# A nanobody against the Z-binding domain of human double-stranded RNA-specific adenosine deaminase

The nanobody covers a glutamate-rich patch on this Z-binding domain, made of one face of a helix, the loop that follows it and a hydrophobic spot on a nearby strand. All structures and binding outcomes here are computed rather than measured.

Target sequence: LSIYQDQEQRILKFLEELGEGKATTAHDLSGKLGTPKKEINRVLYSLAKKGKLQKEAGTPPLWKIAV

Starting nanobody, numbered sequentially along the chain: QVQLVETGGGLVQPGGSLRLSCTASGFSFSGSAMNWVRQAPGKGLEWLSGILGLTGSTYYADSVKGRFTISRDNAKNTLYLQMNSLQPDDTAVYFCAKARRGGLDDLINIGSYDYWGQGTQVTVSS

Co-folded model of the target and the binder:
């Protein structure tokens, strides 16, 4: 797997384990996964484009598994 | 309309293996968090293993880790439990069950399960 695909799986696993309907920020993911926030954001937006995540508007945005 | 039907139980000698199947219908299997639970004679329910729907991440009770393997085939709407190195203490009715929600807390919480099969008997005896 590419490093990019590995990060997709890590984010999805974290959010899936967190629970249905639960959301968190890119900042929290960056800290928990040890990955720079810029890279976390790139992956989050990619997963949302694929329909796997939902972005909840806000400052900062919140992210969760898509329903 | 929701059905979970376990098959593959039976009589096996100590040290033997069995593969259980659970065929699901009436709900979206591919996204569901699914579990195996057993009930030994005269005992309560024991959670054995679970698999999350999105990532397919798997989890095991310490009592079966290394001996049992959970898997799923979403194309066949089927959940599996491969059981190796069976011992008399593994004698039980084995159930598949669906967690209400898809997170880890709900996966391992038997009280959260909204659908259950009728169970299949596994007997490990000489």

In the starting model, the binder's CDR2 gathers L52, G53, L54 and T55 around target E16, while S57 meets target K13 and Y59 hydrogen-bonds to target E17. In CDR3, R101 and G102 engage target E20, and L104 lies against target E17. Every mutation below is in the binder.

## The loops facing the target helix

Step 1 is L54I/T58A/D106G. With these mutations, the binder is predicted to fall far behind the start. L54 touches target E16 and I65 beforehand, while T58 and D106 have no lasting contacts. The variant cannot be placed reliably, and no single mutation can be blamed.

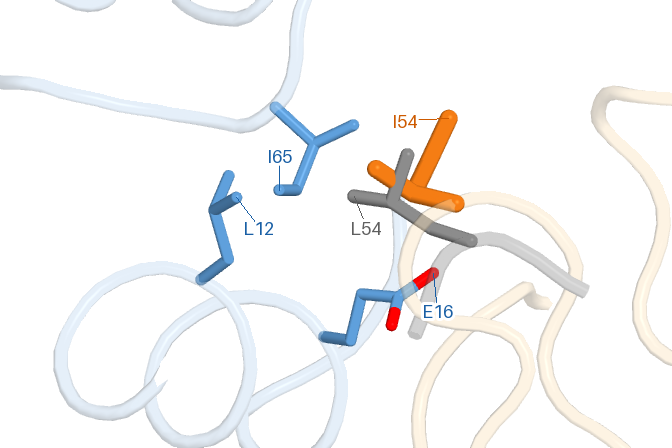
L54I near target L12, E16 and I65, with the old side chain gray, the new one orange and target residues blue. Each close-up shows one of several predicted models, with close polar atoms joined by dashes; a bond that most other predictions lack is treated as absent in the text.

Step 2 builds L54I/L104S from the start, giving a much weaker predicted binder. L104 rests against target E17 and shares a backbone hydrogen bond with it. Serine offers far less packing surface, which may help explain why no convincing pose emerges.

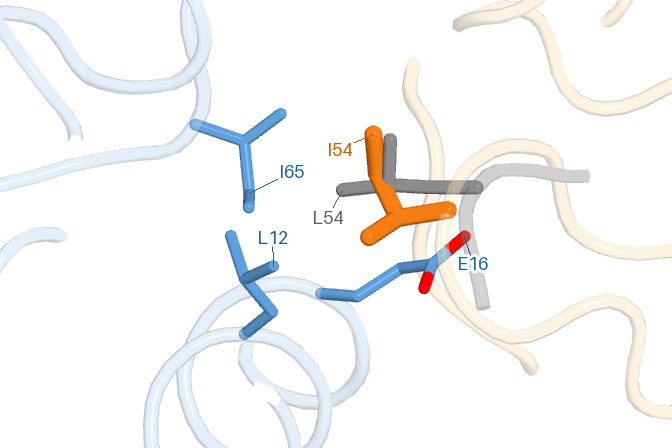
L54I beside target L12, E16 and I65.

Step 3 evaluates R100N/G102Y, and the computed call is probably unfavorable. Y102 keeps glycine's backbone bonding to target E20 and adds packing against E16, G19 and E20. Position 100 makes no steady contact either way, so the contacts do not explain the likely loss.

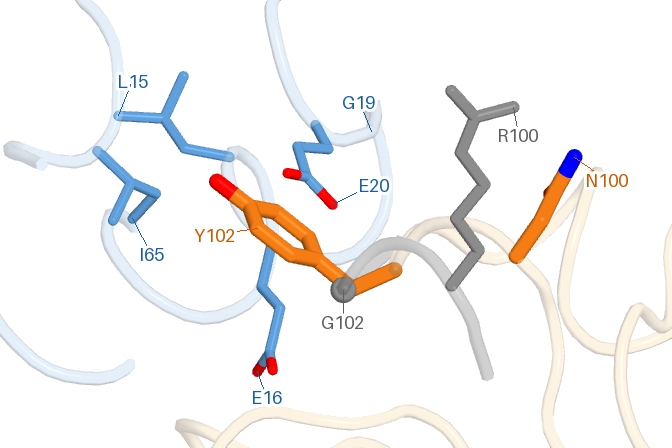
G102Y and R100N, with target E16, G19, E20 and I65.

For step 4, L52Y/G53K/L54Y, predicted binding is sharply down. All three original residues contact target E16, two through backbone hydrogen bonds. The variant has no dependable pose, perhaps because three larger side chains cannot fit around that glutamate.

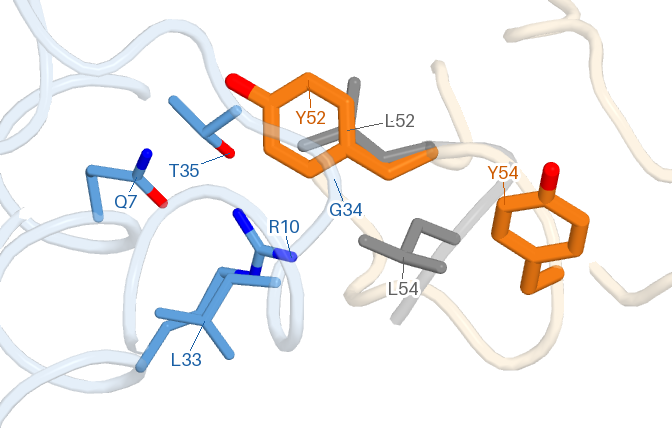
L52Y and L54Y near target Q7, R10 and L33, with the old binder overlaid on the new pose.

In step 5, G53N/R101T/G103S leaves a far weaker binder in the model, with its placement uncertain. Originally G53 bonds to target E16, R101 bonds to the backbone of target E20, and G103 grazes the surface. Replacing two glycines may restrict backbone shapes that the loops need.

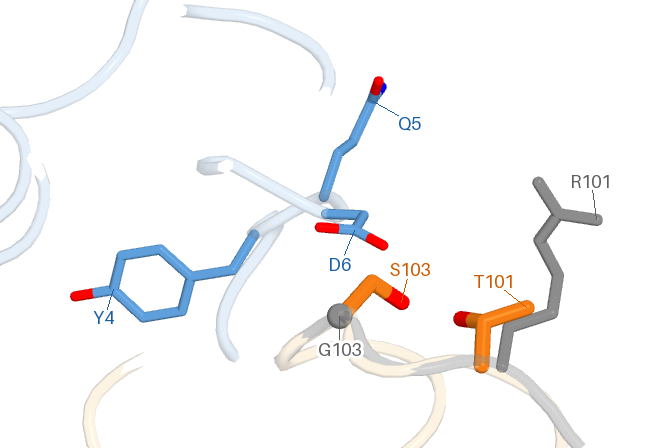
G103S and R101T near target Y4, Q5 and D6, with the old binder overlaid on the new pose.

Step 6 introduces L52K/G53H/T55Y, and the binder is expected to trail the start badly. L52 and G53 contact target E16, and T55 bonds to it through both backbone and side chain while touching target L12 and K13. No clear pose remains. Tyrosine probably cannot reproduce threonine's short reach.

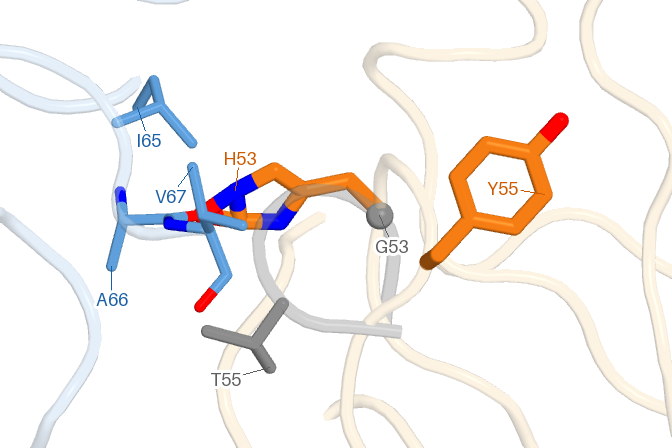
G53H and T55Y near target I65, A66 and V67, with the old binder overlaid on the new pose.

Step 7 makes the L52H/Y59W variant, modelled as much the weaker binder and lacking a settled pose. Tryptophan removes the hydroxyl with which Y59 can bond to target E17, and histidine makes the contact with target E16 more polar. Either could matter.

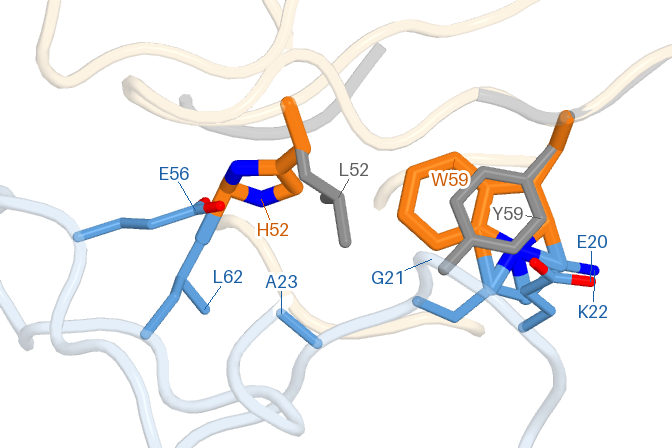
Y59W and L52H near target E20, K22 and L62, with the old binder overlaid on the new pose.

## The rim and center of the patch

Step 8 tests S57Y/R101Y/L104K, and the prediction is unfavorable. The original residues meet target K13, E20 and E17, respectively, but their replacements cannot be located with confidence. A lysine at a position facing glutamate evidently does not carry this combination.

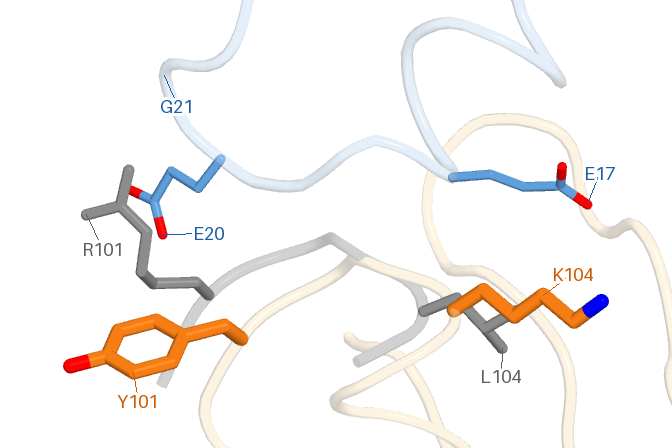
L104K and R101Y, with target E17, E20 and G21.

The call for step 9, L52R/L54Y/S57E, is that computed binding drops steeply. Arginine near target E16 and glutamate near target K13 look complementary, yet no reliable complex forms in the model. Losing both leucines beside E16 may outweigh any charge pairing.

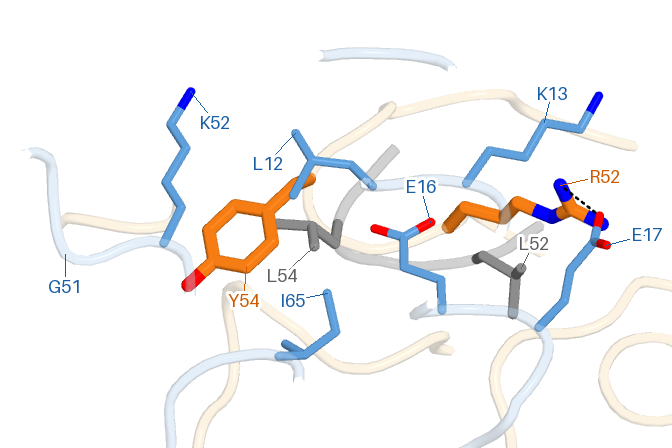
L54Y and L52R, with target K13, E16, E17 and I65.

In step 10, S28T/D106S leaves a far weaker predicted binder with no well-defined pose. Neither original residue steadily touches the target, so contacts offer no explanation. D106 also changes in step 1 and might support the shape of CDR3.

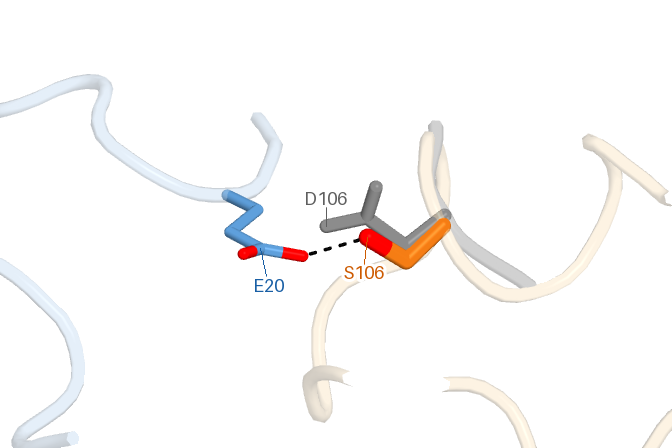
D106S and target E20, with the old binder overlaid on the new pose.

Step 11 brings in L54I/S57T/G102I, and the binder is predicted to slightly outbind the start. I54 and T57 preserve their predecessors' contacts. I102 retains backbone bonding to target E20 and adds packing against E20, I65 and V67. That hydrophobic reach plausibly helps, though it is not tested alone. All three mutations carry forward in the best design so far.

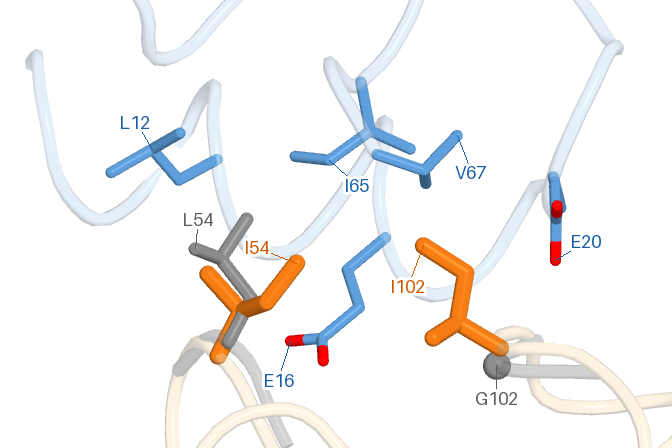
G102I and L54I, with target E16, E20, I65 and V67.

## Around target E16, E17 and E20

Step 12 builds L52Y/L104N on the best design so far, and it is computed to be much weaker. The leucines lie against target E16 and E17, whereas the variant finds no trustworthy pose. More polar replacements may be poorer partners for the glutamates' nonpolar stems.

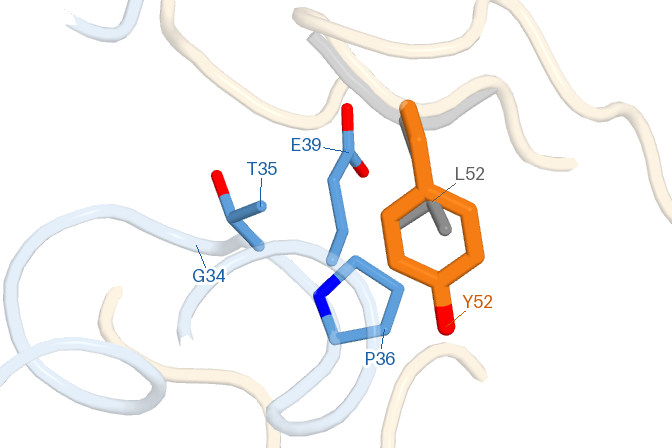
L52Y near target G34, T35, P36 and E39, with the old binder overlaid on the new pose.

Step 13 evaluates I102G/L104S, and the predicted effect is strongly unfavorable. The mutations remove the side chain reaching target I65 and V67 and shrink the one covering E17, leaving the pose unresolved. Since the start docks with G102, suspicion falls more on L104S.

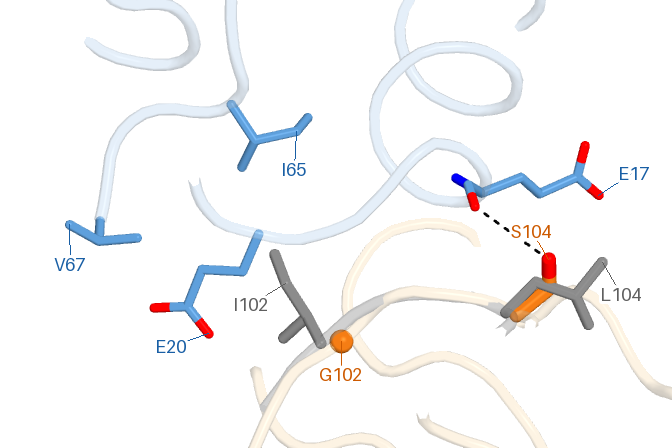
I102G and L104S, with target E17, E20, I65 and V67.

For step 14, L52F/S112G, modelled binding is slightly up. F52 spans target E16 and E17 where leucine meets only E16, and position 112 has no steady contact before or after. Binder I54 gains target L12, I102 shifts its packing from target E20 and I65 to E16, and G53 loses its hydrogen bond. The broader nonpolar ring may supply the gain, but the mutations are not separated. Both are kept.

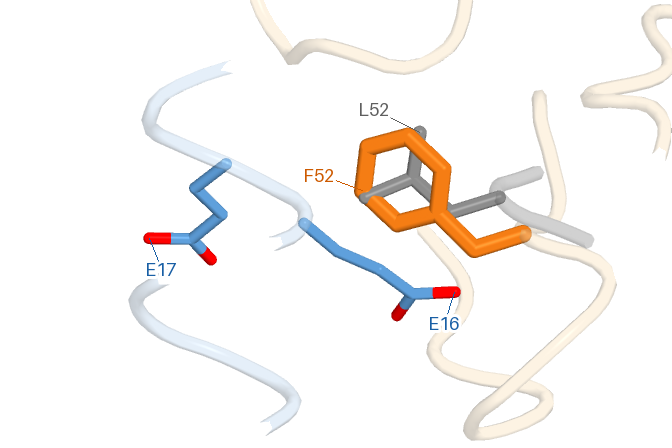
L52F beside target E16 and E17.

In step 15, F52L/I54L leaves a weaker predicted binder. Position 52 gives up target E17, and position 54 gives up target L12. Binder G103 loses a backbone bond to target E16, although G53 and T55 gain bonds. Because G112 remains, the result supports the F52/I54 pair without ranking the two.

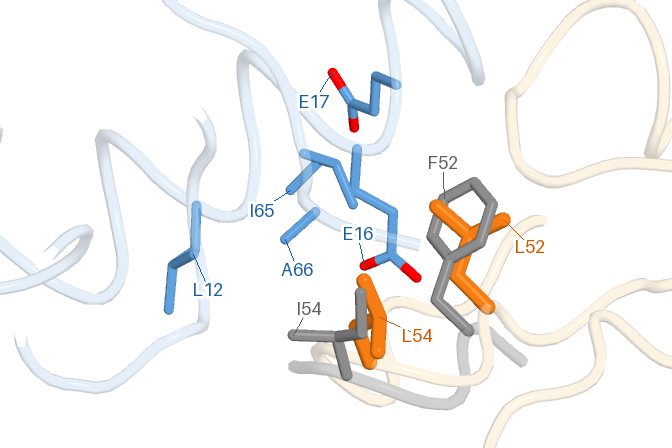
I54L and F52L, with target L12, E16, E17 and I65.

With step 16's T55M/R101N, the binder is expected to fall far below the best design so far. Methionine lacks the hydroxyl that T55 offers target E16, and asparagine is shorter than the arginine lying along target E20. Either loss could account for the absence of a credible pose.

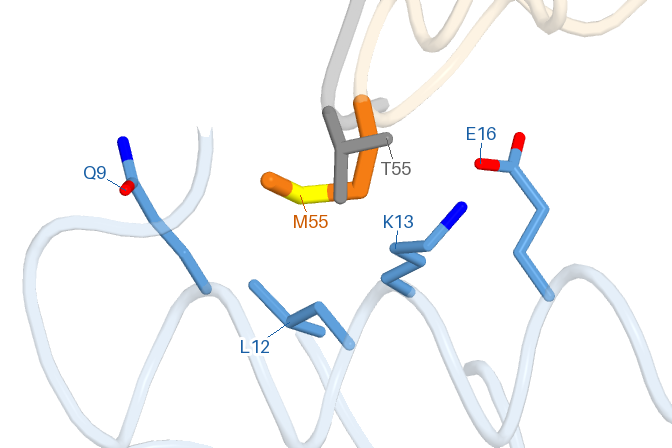
T55M among target Q9, L12, K13 and E16.

## The flanks of the binding loops

Step 17 builds T57H/Y59K, a much weaker binder by prediction. T57 touches target K13, and Y59 both packs against and bonds to target E17. The new pose is uncertain. A flexible lysine may be a poor substitute for tyrosine despite its charge, or histidine may crowd K13.

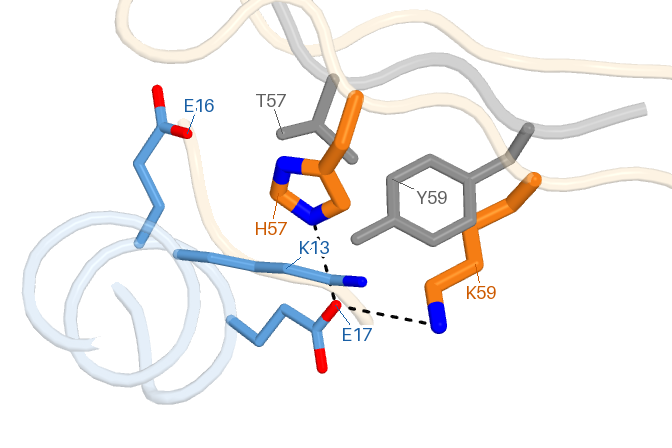
T57H and Y59K, with target K13, E16 and E17.

Step 18 evaluates A33G/I108L, and the computed call is favorable. Neither position holds a steady target contact before or after. Binder G53 regains its bond to target E16, while T55 and Y59 lose some packing. The effect may be indirect, through loop positioning, but the contacts do not settle it. Both mutations are kept.

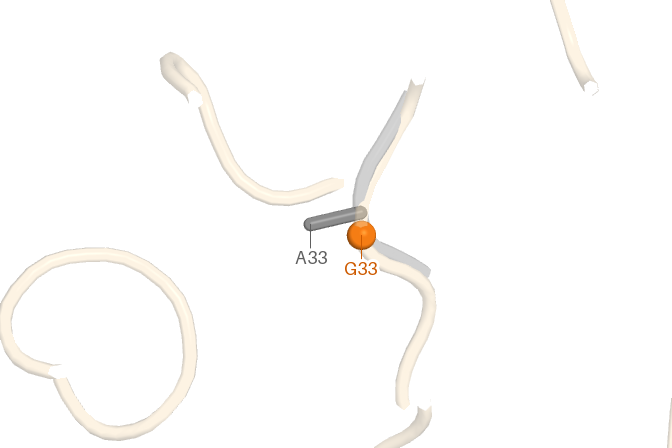
A33G, with no target residue close enough to be drawn.

## The whole interface

The best design overall carries A33G/L52F/L54I/S57T/G102I/I108L/S112G. It is predicted to bind far better than the start, with moderate confidence in the modelled interface.

Final sequence: QVQLVETGGGLVQPGGSLRLSCTASGFSFSGSGMNWVRQAPGKGLEWLSGIFGITGTTYYADSVKGRFTISRDNAKNTLYLQMNSLQPDDTAVYFCAKARRIGLDDLLNIGGYDYWGQGTQVTVSS

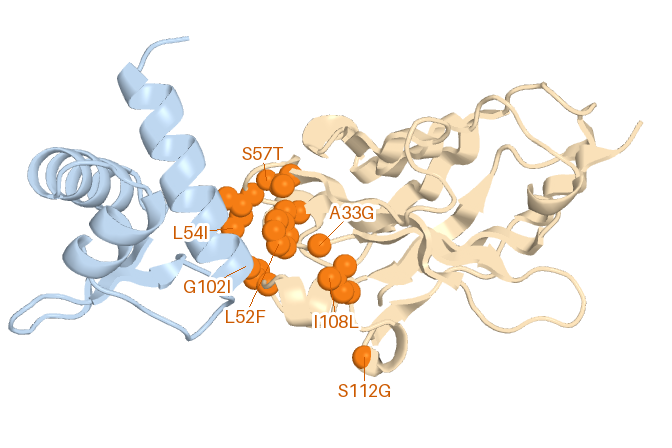
The final complex, with the target pale blue, the binder pale orange and side chains that differ from the start as orange spheres.

The predictions favor a binder that meets target E16, E17 and E20 with hydrogen bonds, many from its backbone, surrounded by nonpolar packing. In CDR2, that means phenylalanine at 52, glycine at 53, isoleucine at 54, threonine's hydroxyl at 55, a small residue at 57 and tyrosine at 59. In CDR3, they favor R101 along target E20, I102 reaching target I65, glycine at 103 and leucine at 104 over target E17. G33 and L108 help as a pair without steady contacts of their own.

The predictions disfavor combinations that enlarge binder G53 or T55, put polar residues at 52 or 104, or replace Y59, R101 or D106. Every variant that introduces lysine or arginine fares worse, despite the acidic patch. Since each step changes several residues, these preferences are firmer for the combinations than for any single mutation.